Researcher: The target is a Fido domain-containing protein from Rhodobacterales, with this sequence: MPRFEPLSELKDTRFLNREDVDFFHEEILNPGQILGYKCLPDLLGAIGRPVNALYYDPDCDLVKVAAYYWHGISTSHGYIDGNKRTGFVSATNFLLMNGISFEAPDHAVGRMIEKLFENNTAEGDHFDLDVLENILRRHCHWS

The starting minibinder is: DDLYNEFKRIFFRAQIIFLTSDFFSDKALKKAFKKLKKAFQEFLKSPKNDKKLLESLTRLFEEFENLYQKRLKKKQ

Modeller: Every structure and binding verdict here is a computed prediction, not a measurement.

Researcher: The binder's loop residue Phe24 rests against target Ala104, Asp106, His107 and Gly110. Does F24D compromise binding relative to the start?

Modeller: No, it is predicted to roughly match it, and the starting design stays. Asp24 only grazes target Ala104, Pro105 and Asp106, and binder Ile16 loses contact with the target's own Phe24. The loop's aromatic ring apparently contributes little in this design.

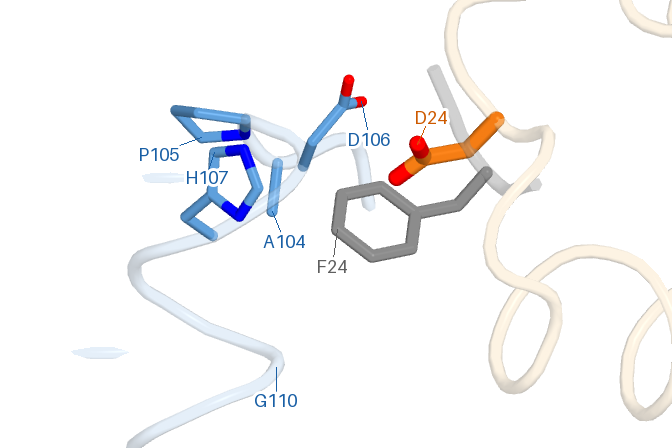
F24D, with the old side chain gray, the new one orange, and target Ala104, Pro105, Asp106, His107 and Gly110 blue. In every panel, a dashed line is a polar contact in that particular model; the text goes by what most predictions agree on, which may be fewer bonds.

Researcher: Arg13, on binder helix 1, lies against target Phe23 and forms a salt bridge with Glu27. Would you expect R13A to destabilise the complex?

Modeller: Yes, the complex is likely destabilised. Alanine hardly reaches Phe23 and has no charge to offer Glu27, so the cost probably reflects losing both packing and charge pairing.

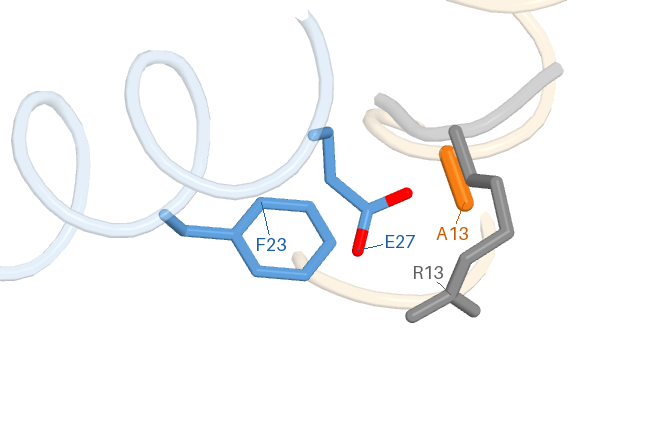
R13A beside target Phe23 and Glu27.

Researcher: Binder Phe12, on helix 1, sits among target Asp20, Phe23, Phe24, Asn93 and Met97. Binder Leu44, on helix 2, meets target Arg14 and Met97. What is the net effect of F12I and L44I, together with F24Q in the loop?

Modeller: A predicted net loss in binding. The mutant cannot be placed reliably, so its contacts are unknown. Isoleucine may fill the ring's space poorly, but any of the three changes could be responsible.

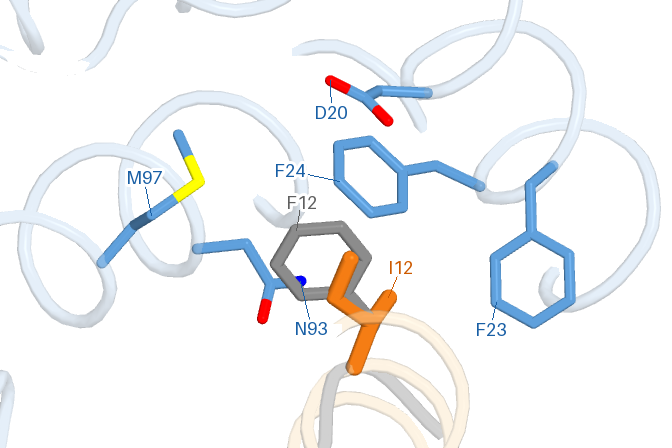
F12I, with the designs superimposed, among target Asp20, Phe23, Phe24, Asn93 and Met97.

Researcher: Thr20, in the binder's loop, just brushes target Arg85 and Val89. What's the binding verdict on T20D?

Modeller: Indifferent: no real change is predicted, and it is not kept. Asp20 finds no lasting partner, despite the nearby arginine. Binder Gln15 loses its hydrogen bond to the target's Thr92 backbone, and binder Phe24 leaves target His107, without evident cost.

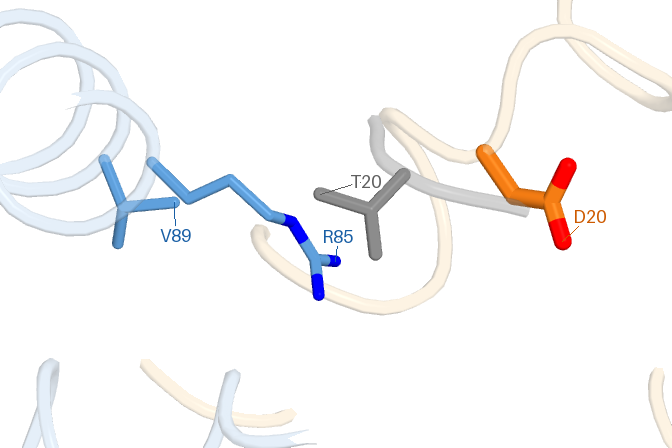
T20D near target Arg85 and Val89.

Researcher: On binder helix 1, Ile16 touches target Phe24, Glu27 and Val89. On helix 2, Lys37 touches target Leu96, hydrogen-bonds to Ser101 and pairs with Glu103, while binder Gln41 hydrogen-bonds to the Leu96 backbone. Say we engineer in I16L, K37M and Q41K. Gain, loss, or no real change?

Modeller: A predicted loss, with no dependable placement on the target. Methionine cannot make lysine's polar contacts, and leucine branches differently from isoleucine. Either might matter, as might the new charge at position 41.

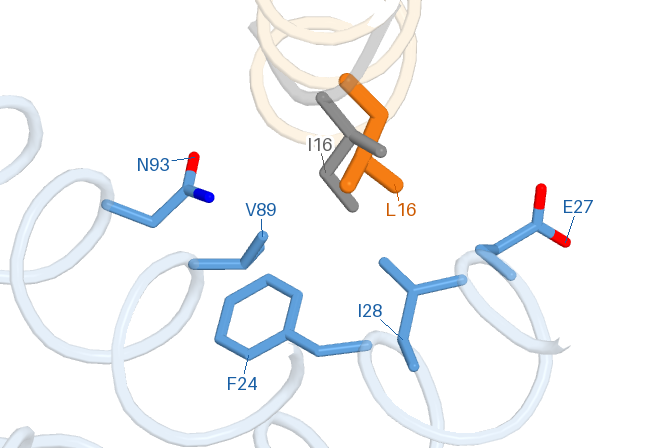
I16L among target Phe24, Glu27, Ile28, Val89 and Asn93.

Researcher: Lys8, on binder helix 1, forms a salt bridge with target Asp20. Choose one label for K8Q: beneficial, detrimental, or neutral.

Modeller: Detrimental, by a large predicted margin, and no convincing bound arrangement emerges. Glutamine is long and polar but uncharged, which suggests that the positive charge facing Asp20 helps anchor this helix.

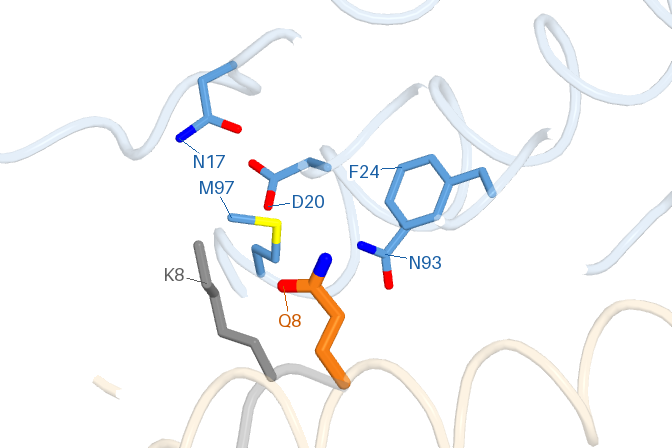
K8Q with target Asn17, Asp20, Phe24, Asn93 and Met97.

Researcher: Arg9, on binder helix 1, leans on target Phe23. Binder Ile16 faces target Phe24, Glu27 and Val89, and binder Lys37 meets Leu96, Ser101 and Glu103. Does combining R9L, I16F and K37L compromise binding?

Modeller: Yes, severely in the prediction, so the start remains the best design so far. The mutant's position is uncertain. Phenylalanine may crowd isoleucine's site, and the leucines remove two positive charges, but these effects cannot be separated.

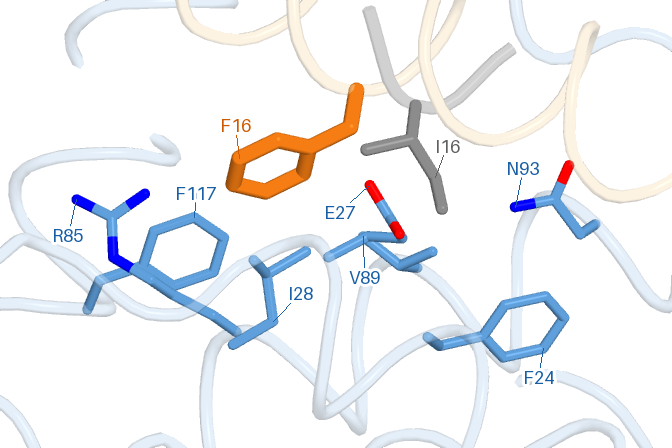
I16F amid target Phe24, Glu27, Ile28, Arg85, Val89, Asn93 and Phe117.

Researcher: Binder Phe12 is surrounded by target Asp20, Phe23, Phe24, Asn93 and Met97. Would you expect F12Y to destabilise the complex?

Modeller: No, the complex is likely stabilised, and this becomes the best design so far. Tyr12 keeps the same neighbours, binder Lys8 gains contact with target Met97, and binder Phe24 loses target His107. Tyrosine plausibly suits this mixed site, offering a ring to its hydrophobic residues and a hydroxyl to its polar ones.

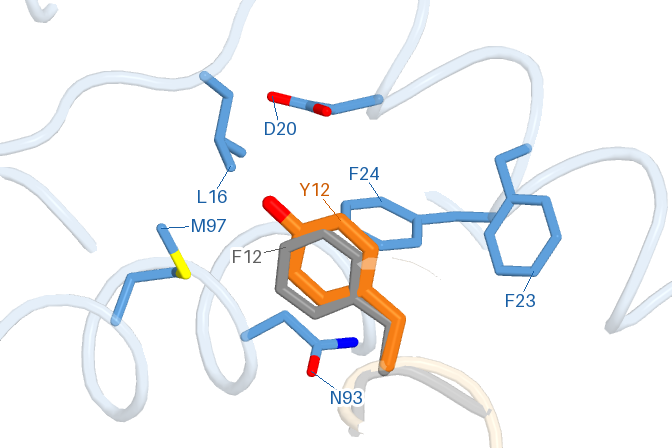
F12Y among target Leu16, Asp20, Phe23, Phe24, Asn93 and Met97.

Researcher: Next door on helix 1, binder Phe11 rests on target Leu96. What is the net effect of adding F11L to the Tyr12 design?

Modeller: A predicted net gain in binding, so F11L is carried forward too. Leu11 still meets Leu96, and binder Tyr12 now hydrogen-bonds to target Asp20. The smaller hydrophobic side chain may let the helix settle into a better fit.

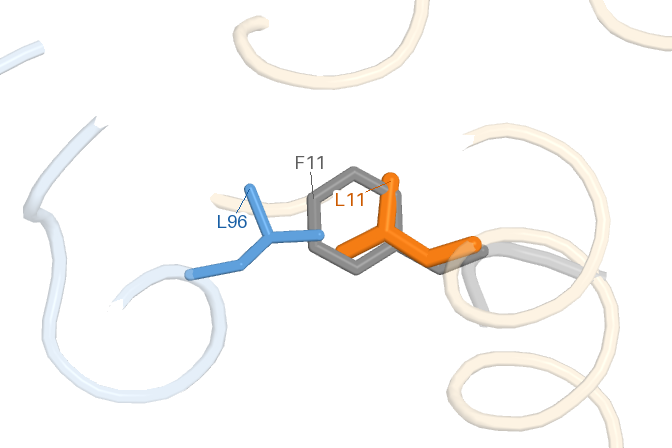
F11L beside target Leu96.

Researcher: Binder Tyr12 now has that hydrogen bond as well as its ring contacts. What's the binding verdict on Y12D?

Modeller: Unfavorable: much weaker predicted binding, with no trustworthy bound structure. Aspartate removes the ring and would put a negative charge near target Asp20, so lost packing and repulsion are both likely causes.

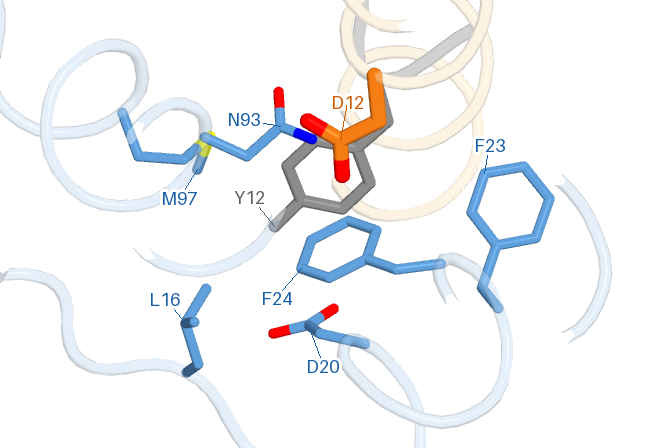
Y12D, with the designs superimposed, among target Leu16, Asp20, Phe23, Phe24, Asn93 and Met97.

Researcher: Thr20 and Ser21 in the binder's loop, and Lys74 on helix 3, make no consistent target contact at this stage. Say we introduce T20N, S21P and K74E. Gain, loss, or no real change?

Modeller: A predicted gain, and all three join the best design so far. Pro21 nestles against Gly110, Ile113 and Glu114 on a target helix, while Asn20 and Glu74 remain unengaged. Proline is the likeliest contributor, adding a nonpolar surface and perhaps stiffening the loop, though no mutant isolates it.

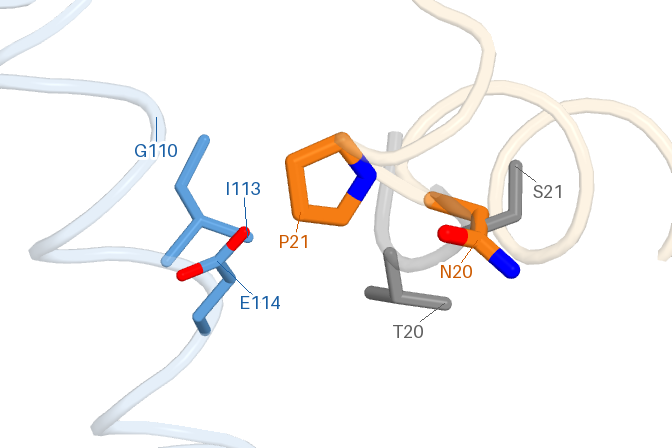
S21P and T20N, with the designs superimposed, near target Gly110, Ile113 and Glu114.

Researcher: Besides that Pro21 contact, binder Lys8 now engages target Asp20 and Met97, and binder Ile16 meets Glu27, Ile28 and Val89. Is K8G with I16A and P21A beneficial, detrimental, or neutral?

Modeller: Strongly detrimental in the prediction, leaving the binder's placement unresolved. Trimming these side chains probably removes support at several sites, and glycine may also loosen helix 1. Their individual shares are unknown.

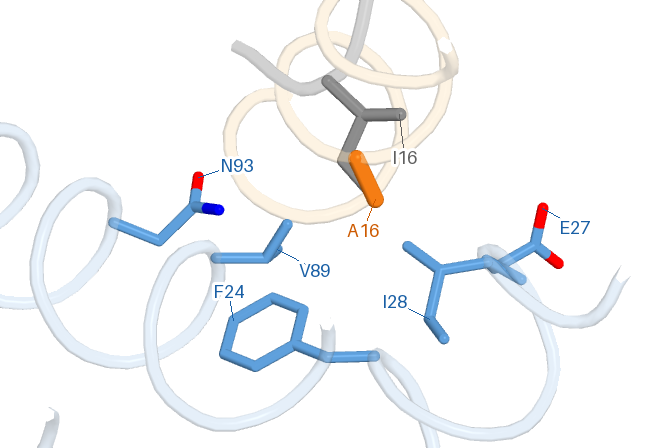
I16A among target Phe24, Glu27, Ile28, Val89 and Asn93.

Researcher: Binder Arg9 lies against target Phe23. Does R9K compromise binding relative to the best design so far?

Modeller: Yes, it is predicted to. Lys9 keeps the charge and still touches Phe23, so the contacts do not explain the loss. Arginine's flat guanidinium group may simply suit the aromatic ring better.

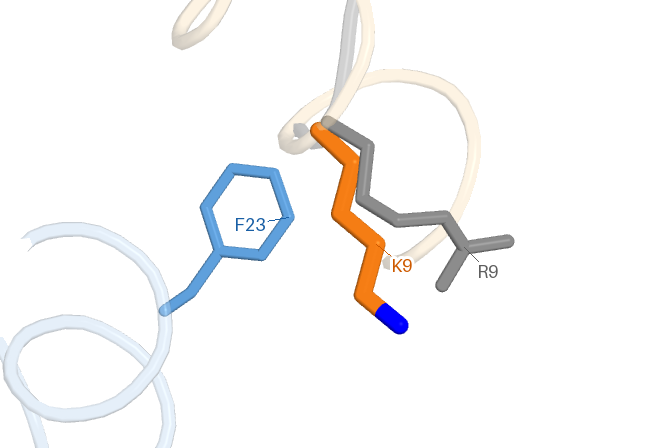
R9K beside target Phe23.

Researcher: The binder's loop Phe24 now sits against target Pro105 and Ile113. Would you expect F24S to destabilise the complex?

Modeller: Yes, the complex is likely destabilised. Ser24 only skims target Ala104. Aspartate is tolerated here in the starting design, where the ring has different neighbours, so phenylalanine may matter more once it faces this hydrophobic pair.

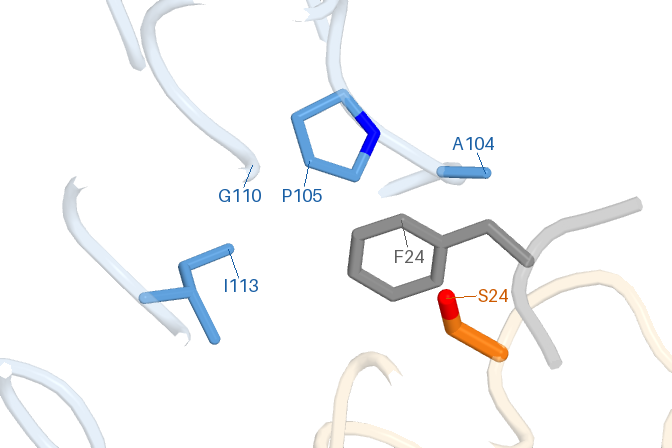
F24S near target Ala104, Pro105, Gly110 and Ile113.

Researcher: Binder Leu11 covers target Leu96 and Met97, binder Pro21 meets Gly110, Ile113 and Glu114, and binder Lys37 holds Leu96, Ser101 and Glu103. What is the net effect of L11Q, P21K and K37Q?

Modeller: A large net loss in predicted binding. Gln11 keeps its neighbours but is polar against a hydrophobic patch. Lys21 touches target Glu114 and forms a salt bridge with Glu118, leaving Gly110 and Ile113. Gln37 retains only Leu96, and binder Gln15 loses its hydrogen bond to target Thr92. Together, these costs seem to outweigh both the new bridge and the relief of a like-charge approach between binder Asp22 and target Glu114.

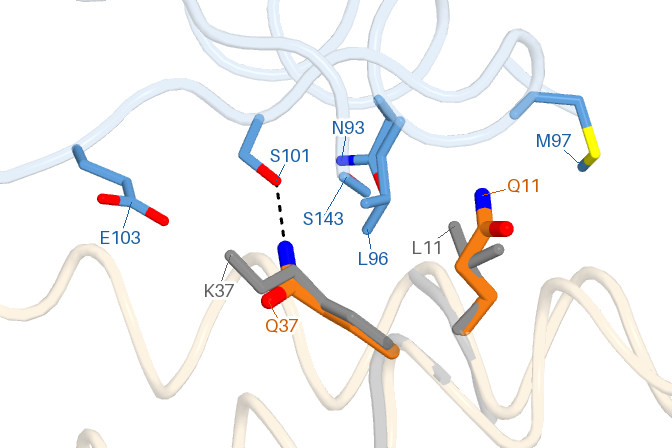
K37Q and L11Q with target Asn93, Leu96, Met97, Ser101, Glu103 and Ser143.

Researcher: Binder Arg13 still touches target Phe23 and pairs with Glu27. What's the binding verdict on R13V?

Modeller: Unfavorable: far weaker predicted binding. Val13 reaches Phe23, but the salt bridge is gone. Binder Leu19 trades target Thr92 and Phe102 for Val89, and binder Pro21 loses target Ile113. Along with R13A, this suggests that the charge pair matters, and valine's poor fit in helices may add to the cost.

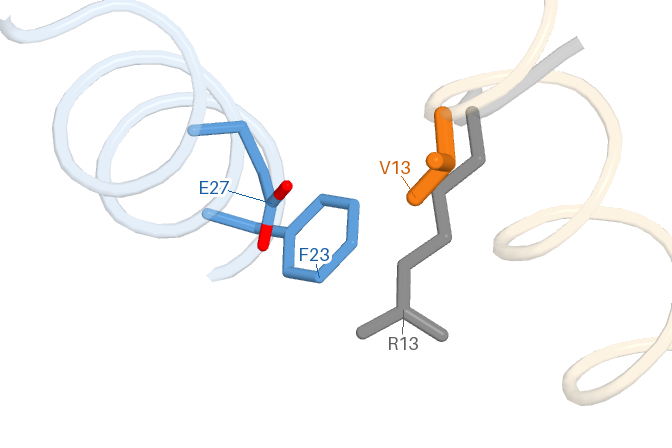
R13V beside target Phe23 and Glu27.

Researcher: Binder Lys8 engages target Asp20 and Met97, binder Leu11 touches Leu96 and Met97, and binder Lys37 meets Leu96, Ser101 and Glu103. Say we build in K8R, L11M and K37F. Gain, loss, or no real change?

Modeller: A large predicted loss. Arg8 preserves lysine's contacts, while Met11 gives up Met97. Phe37 spreads over target Leu96, Gly99, Ile100, Ser101 and Ser143, but without the hydrogen bond or salt bridge. Broader contact may be a poor substitute for those polar links, although K37F cannot be blamed alone.

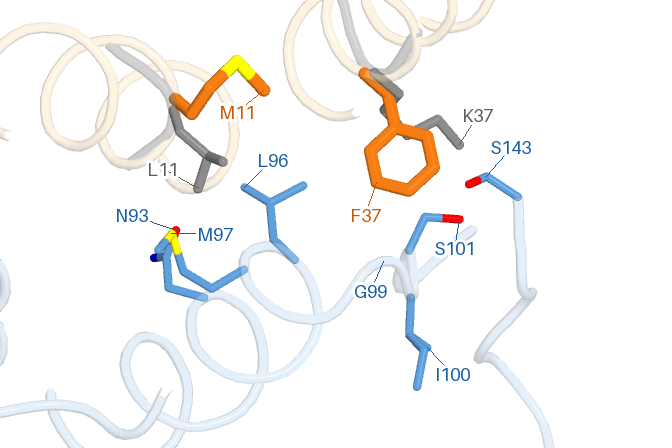
K37F and L11M with target Asn93, Leu96, Met97, Gly99, Ile100, Ser101 and Ser143.

Researcher: Leu19, on binder helix 1, tucks against target Phe88, Thr92 and Phe102. Binder Arg9 rests on target Phe23, and binder Gln41 now has no stable partner. Which label fits R9E with L19V and Q41L: beneficial, detrimental, or neutral?

Modeller: Detrimental, with a large predicted drop. Val19 reaches only Phe88, Glu9 still touches Phe23, and Leu41 scarcely meets target Leu96 and Ser143. Valine may underfill its site, and glutamate may be unwelcome near the target's acidic Asp20 and Glu27, but neither effect is isolated.

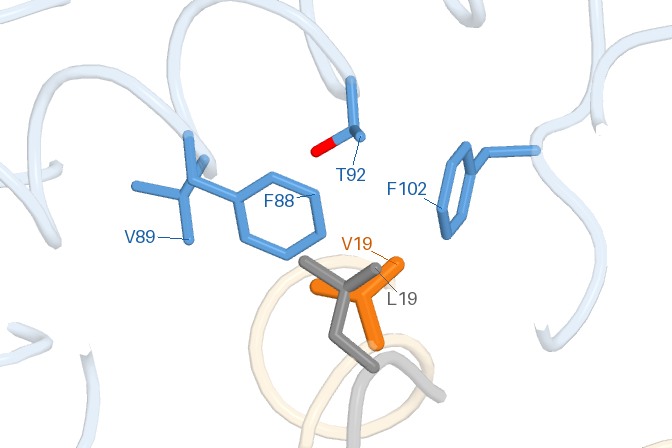
L19V among target Phe88, Val89, Thr92 and Phe102.

Researcher: Which design is best overall?

Modeller: The one carrying F11L, F12Y, T20N, S21P and K74E. It is predicted to bind far better than the start, with a confidently modelled interface. Its sequence is: DDLYNEFKRILYRAQIIFLNPDFFSDKALKKAFKKLKKAFQEFLKSPKNDKKLLESLTRLFEEFENLYQKRLKEKQ

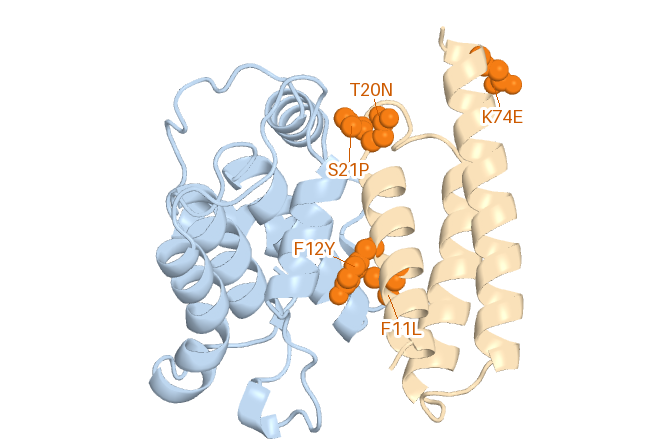
The whole final complex, with the target pale blue, the binder pale orange, and side chains that differ from the start as orange spheres.

Researcher: What does this target want from a binder?

Modeller: The predictions favor an interface carried mainly by helix 1, with hydrophobic packing flanked by positive charges. Binder Lys8 and Arg13 pair with target Asp20 and Glu27, and arginine is preferred to lysine at position 9, against target Phe23. Position 12 favors tyrosine, which combines ring packing with a hydrogen bond to Asp20, while position 11 favors leucine over phenylalanine against target Leu96.

In the binder's loop, they favor Pro21 and Phe24 near target Ile113. They also support keeping the aliphatic Ile16 and Leu19, and Lys37 for its polar links to target Ser101 and Glu103, though the evidence for positions 16, 19, 21 and 37 comes only from combined changes. They argue against removing the charge at 8 or 13, putting aspartate at 12, or shrinking binder Phe24 once it has hydrophobic partners.